# Reading the interface of a minibinder against NfuA

The target is the 4Fe-4S-binding domain of the Fe-S cluster biogenesis protein NfuA from Streptomyces.

Target sequence: MPWDDEYARGQAARAEELLSALESLPDSAAAARAADTVQTLVGLYGDCLARIVDRLGREEGGADAVRRLAGDELVGHLLLVHGLHPDPVETRVRRALAGLRSQRRLGEDAVELTGISQETARIRLGGTGHGCSSAPRSLEQAVREAVAAAAPEIERVEVEAGTAPNRPPAPLIPVGDLFRRPALTAEQGG

Starting binder sequence: MSRREFFRRLREEFGPDFFRSRNPAARLFILLYLLGVYSGDPALEELAERLFDRYVRERRRRR

All structures and outcomes here are a structural model's predictions, plausible but untested by experiment.

## The binder's loop and helices 2 and 3

Step 1. What does L47F, in binder helix 3, do to the starting design?

Prediction: It underperforms in silico. Binder L47 rests against E16 and L19 on a target helix, whereas the F47 variant cannot be placed reliably. Both side chains are hydrophobic, so shape is the likely difficulty: a broad, rigid ring may not fit where a branched leucine does. The starting design remains the baseline, the best design so far.

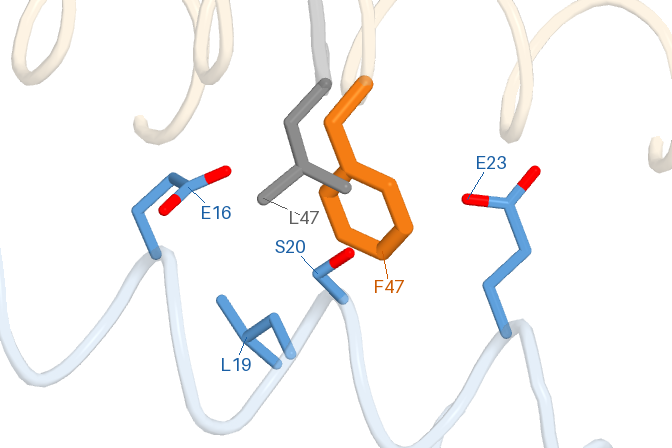
Binder mutation L47F beside target E16, L19, S20 and E23, with the old side chain gray, the new one orange and target residues blue. In every panel, a dashed line is a polar contact in that particular model; the description keeps to bonds found in a majority of the models.

Step 2. How do F19E and R20E in the binder's loop fare together with L44F in helix 3?

Prediction: The combination is computed to be unfavorable. In the baseline, binder F19 lies against target P152 and E153, R20 grazes target G83, and L44 meets target A12 and E16. The variant has no dependable pose. Two new carboxylates near target E153 could be repelled, but the larger residue at 44 could also be responsible. All three mutations are dropped.

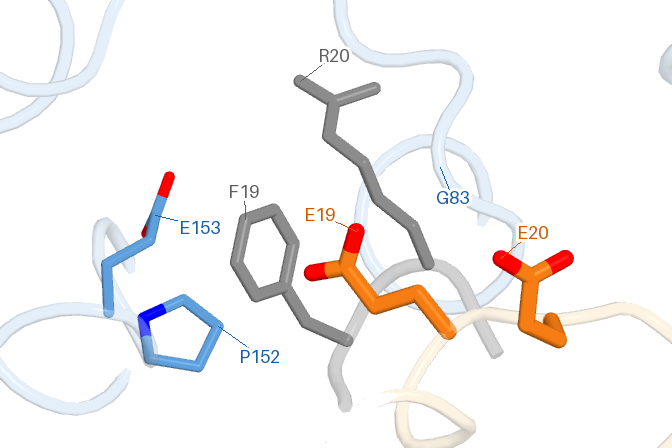
F19E and R20E near target G83, P152 and E153, with the variant laid onto the earlier design's pose.

Step 3. What follows from A25H and S39I in helix 2, with L44Y in helix 3?

Prediction: This set underperforms in silico and is discarded. Binder A25 only brushes target Q39, and binder S39 does the same to target R9 and A12. All three replacements add bulk, and the binding mode becomes uncertain. An aromatic ring at 44 has now appeared in two unfavorable variants, which is suggestive, although neither tests it alone.

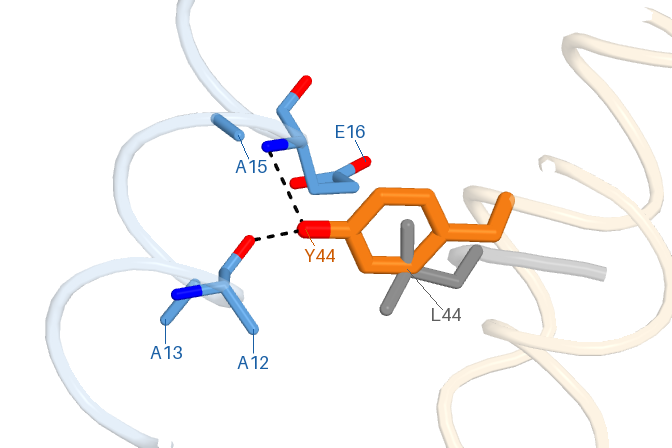
L44Y beside target A12, A13, A15 and E16.

Step 4. How does helix 2 respond to L28F?

Prediction: The mutation is computed to be about neutral. Binder L28 contacts target V38 and Q39. F28 keeps both and reaches target L19, while binder S39 settles against target R9. This site seems to have room for a ring, but the added contacts bring no clear advantage, so L28 stays.

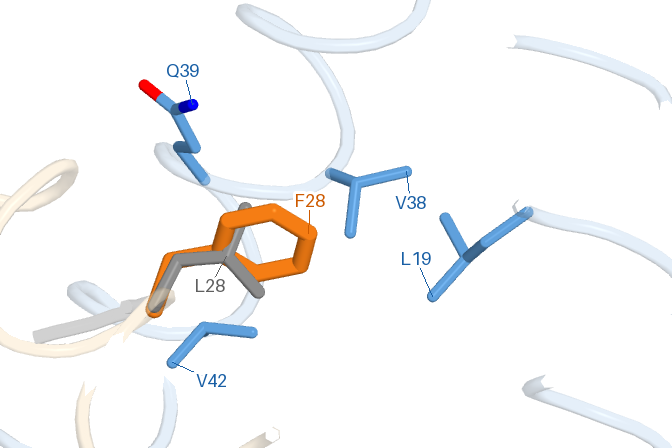
L28F among target L19, V38, Q39 and V42.

Step 5. What is the effect of L51V in helix 3?

Prediction: It is computed to be unfavorable. Binder L51 leans on target E23, and with valine the model finds no convincing arrangement. Valine is shorter and less suited to helices, so lost reach or a less stable helix could explain this. The baseline is unchanged.

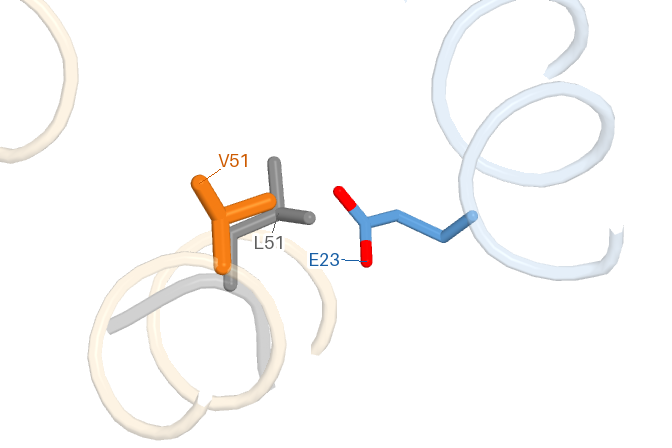
L51V next to target E23.

## Helix 1 and accompanying positions

Step 6. What happens with R4E in helix 1, D17N in the loop and I30M in helix 2?

Prediction: Together they outperform the baseline in silico. Binder R4 lies against target E155 but also brings its positive charge close to target R156. E4 instead forms a salt bridge with target R144 and a hydrogen bond to the backbone of target V157. Binder position 17 has no lasting target contact either way, and M30 touches target V81 as I30 does. Elsewhere, binder S39 gains target R9 and binder L28 loses target V38.

Exchanging a repulsion for an attraction is the most plausible explanation, though R4E is not tested alone. All three mutations enter the baseline.

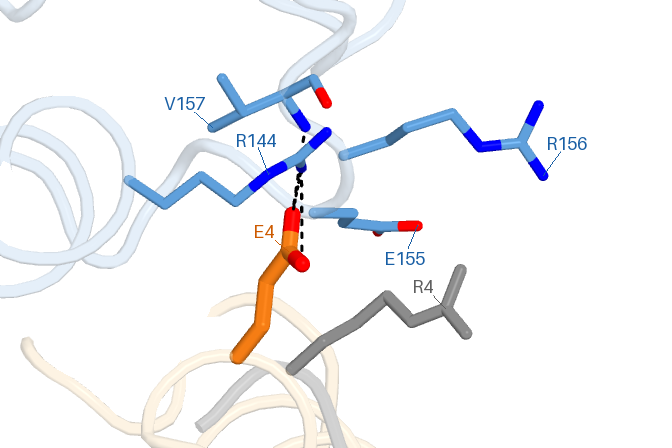
R4E among target R144, E155, R156 and V157.

Step 7. What does the neighboring mutation R3A do?

Prediction: It is computed to be favorable and is carried forward. Binder A3 still contacts target E145, as R3 does without forming a salt bridge. Further along the binder, F7 gains contact with target P152, R27 with target V81 and L28 with target V38. The long arginine appears dispensable, and replacing it with a small, helix-favoring residue may let the binder seat more closely.

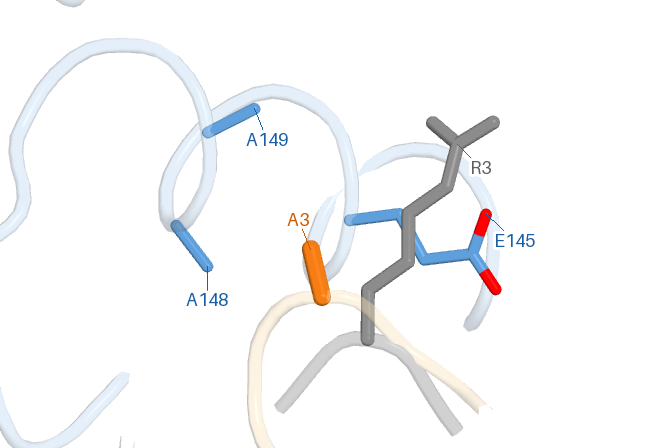
R3A beside target E145, A148 and A149.

## Helix 2 and the start of helix 3

Step 8. How does A25L fare in helix 2?

Prediction: It underperforms in silico, so alanine stays. Binder L25 makes firm contact with target Q39, which A25 only skims, but binder L28 loses target V38. The extra bulk may wedge helix 2 away from a useful hydrophobic contact. That reading also fits the histidine in step 3.

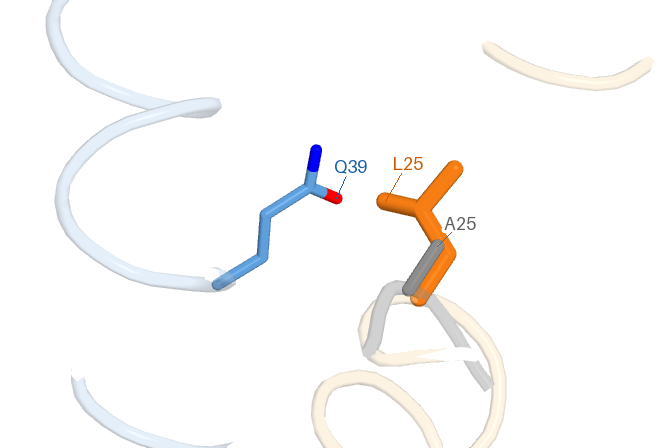
A25L next to target Q39.

Step 9. What comes of A43N in helix 3?

Prediction: In silico, it performs much like the baseline. Both binder side chains rest on target E16, and the amide adds no hydrogen bond to the target. The position appears tolerant of this small polar residue, but the mutation is not kept.

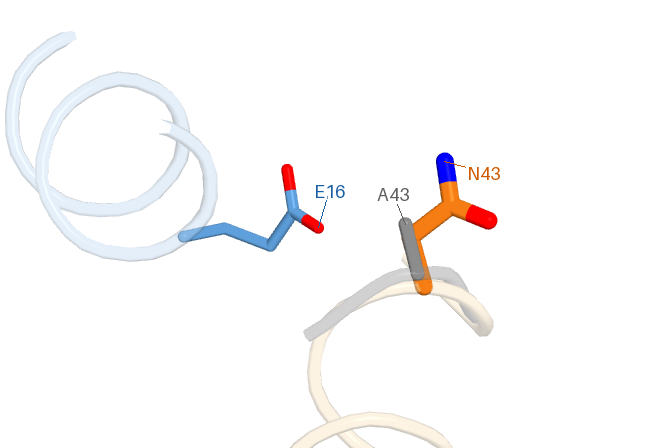
A43N next to target E16.

Step 10. What is the result of Y38K, near the end of helix 2?

Prediction: It is computed to be strongly unfavorable. Binder Y38 donates a hydrogen bond to target D5 and nestles against target D5, A8, E73 and L74. K38 forms a salt bridge with target E73 and touches target H77, but gives up D5, A8 and L74. Binder R27 gains a hydrogen bond to the backbone of target G43 while losing target V81, and binder L34 no longer packs against target H77.

Tyrosine's ring and hydroxyl link two target helices, and a flexible lysine apparently cannot replace them, even with a complementary charge. Y38 is retained.

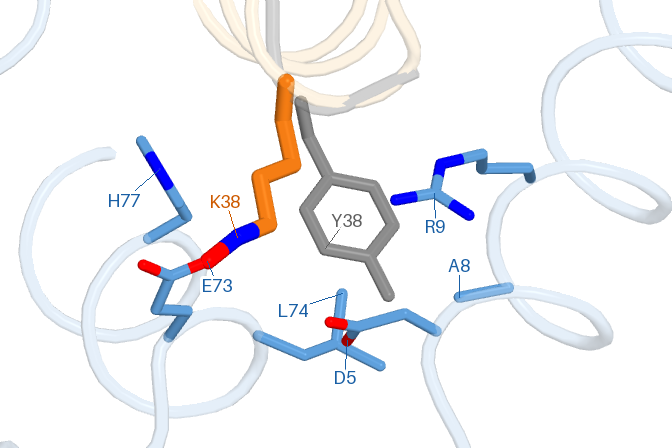
Y38K among target D5, A8, R9, E73, L74 and H77.

## Across the binding face

Step 11. How do A3V in helix 1, F18I in the loop and R54Q in helix 3 fare together?

Prediction: They underperform by a wide margin in silico. Binder V3 contacts target A148 in place of E145. I18 scarcely reaches target P152, which F18 covers, and Q54 loses R54's faint contacts with target E23 and A31. Binder F19 picks up target L80, but M30 loses it, and binder R50 stops packing against target E23.

Aromatic rings stack well on proline, so F18I is a reasonable suspect, though the cost cannot be assigned to one mutation. None is kept.

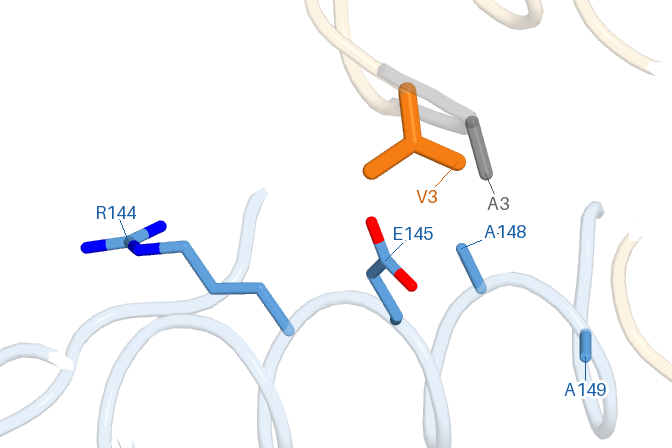
A3V beside target R144, E145, A148 and A149.

Step 12. What do F19Y in the loop and P24S and L35A in helix 2 do?

Prediction: The trio is computed to be unfavorable and is set aside. Binder Y19 preserves the contacts with target P152 and E153. S24 stays against target Q39 and adds a hydrogen bond to its backbone, while A35 loses L35's light touch on target L74. These contacts do not readily explain the result. Losing proline's rigidity or leucine's bulk might affect the binder's own fold.

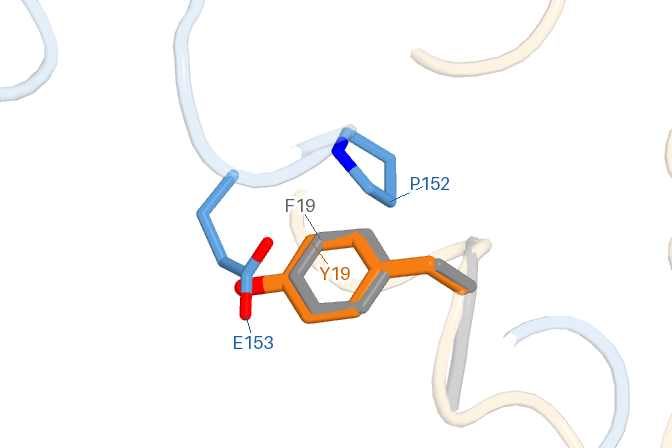
F19Y against target P152 and E153.

Step 13. What happens when helix 2 carries P24Q, L32F and S39W?

Prediction: The variant falls far below the baseline in silico. Each new binder residue reaches more of the target: Q24 adds G43 to Q39, F32 adds A15 to L19, and W39 lies on A8, R9 and A12, with a backbone hydrogen bond to R9. Binder R50 also gains a salt bridge with target E16.

However, binder R27 loses target V81, Y38 loses target A8 and A43 loses target E16. The larger side chains may be displacing established contacts. The baseline stands.

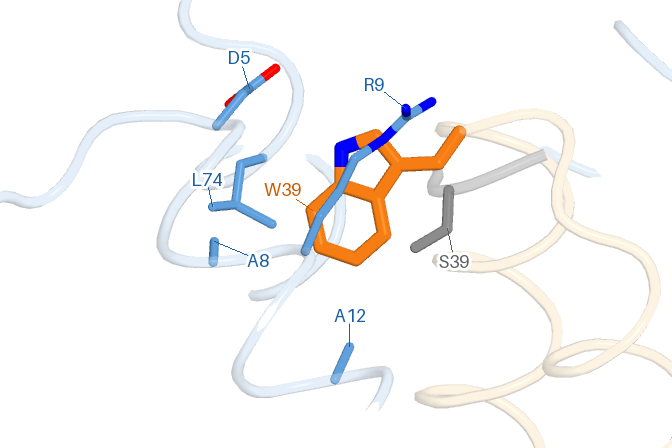
S39W among target D5, A8, R9, A12 and L74.

Step 14. What is the outcome of L34N and S39M in helix 2, with E58D in helix 3?

Prediction: This combination is computed to be unfavorable and is not adopted. Binder N34, like L34, contacts target H77 and A149 and hydrogen-bonds to H77, and it adds a bond to the A149 backbone. Binder M39 rests on target A12, while position 58 has no persistent target contact in either form. Binder R27 loses target V81, and Y38 loses its packing against target D5.

Burying an amide may cost more than its hydrogen bonds repay. Alternatively, bulk at 39 may disturb the interface, as it could in steps 3 and 13.

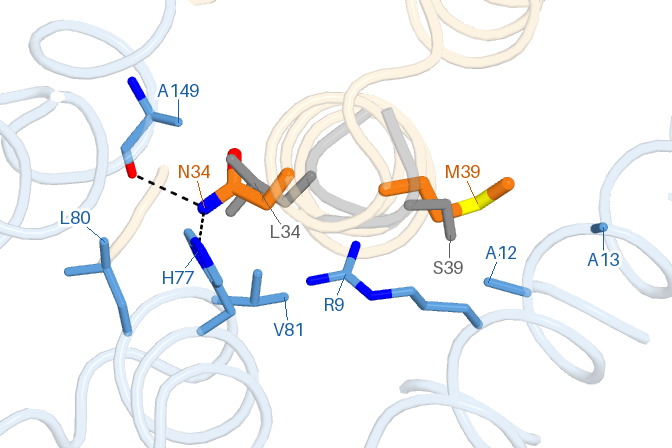
L34N and S39M near target R9, A12, A13, H77, L80, V81 and A149.

Step 15. How does R27K in helix 2 compare with the baseline?

Prediction: It outperforms the baseline in silico and is kept. Binder K27 retains arginine's contact with target V81 and its hydrogen bond to target H82, though it no longer packs against H82. Binder F19 gains a backbone-to-backbone hydrogen bond with target G83, and binder E4 closes in on target R144 and V157. The slimmer lysine may allow the loop and helix 1 to settle while preserving the positive charge.

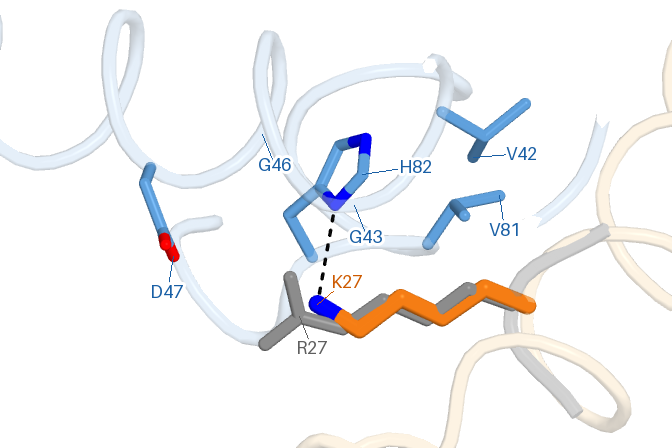
R27K among target V42, G43, G46, D47, V81 and H82.

## The interface as a whole

The best design carries R3A, R4E, D17N, R27K and I30M. It far outperforms the starting design in silico, and its interface is predicted with confidence.

Final binder sequence: MSAEEFFRRLREEFGPNFFRSRNPAAKLFMLLYLLGVYSGDPALEELAERLFDRYVRERRRRR

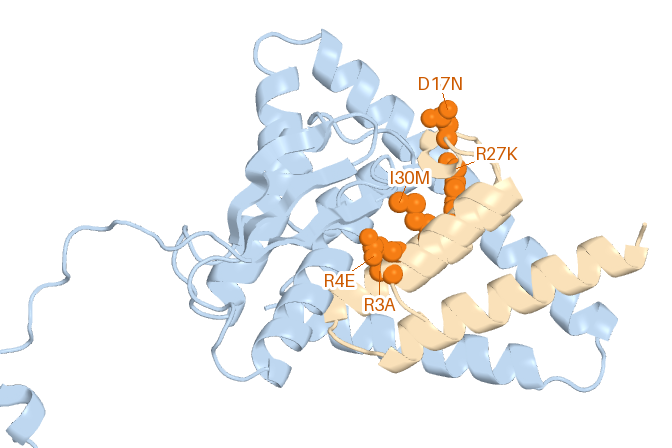
The final complex, with the target pale blue, the binder pale orange and the side chains that differ from the start as orange spheres.

The predictions favor a hydrophobic center on binder helix 2, with L28, M30, L31, L32 and L34 covering target L19, V38, V42, H77, L80, V81 and A149. They strongly prefer tyrosine to lysine at binder 38, between target D5 and L74. Leucine is preferred at binder 47 and 51 along the target's E16 to E23 stretch, and the best design also keeps L44 and the rings of F7, F18 and F19 around target P152.

Around this center, the predictions favor alanine at binder 3 and lysine at 27 beside target H82. With less certainty, they favor an acid at binder 4 facing target R144. Binder R20, R22 and R50 form modelled salt bridges with target E153, D47 and E23, respectively.

The predictions argue against added bulk at binder 25 and 47. From combined mutations only, they also caution against large residues at 39, rings at 44 and acids at 19 and 20. On this target, an extra contact or hydrogen bond is a poor guide by itself, particularly when it comes at the expense of the existing packing.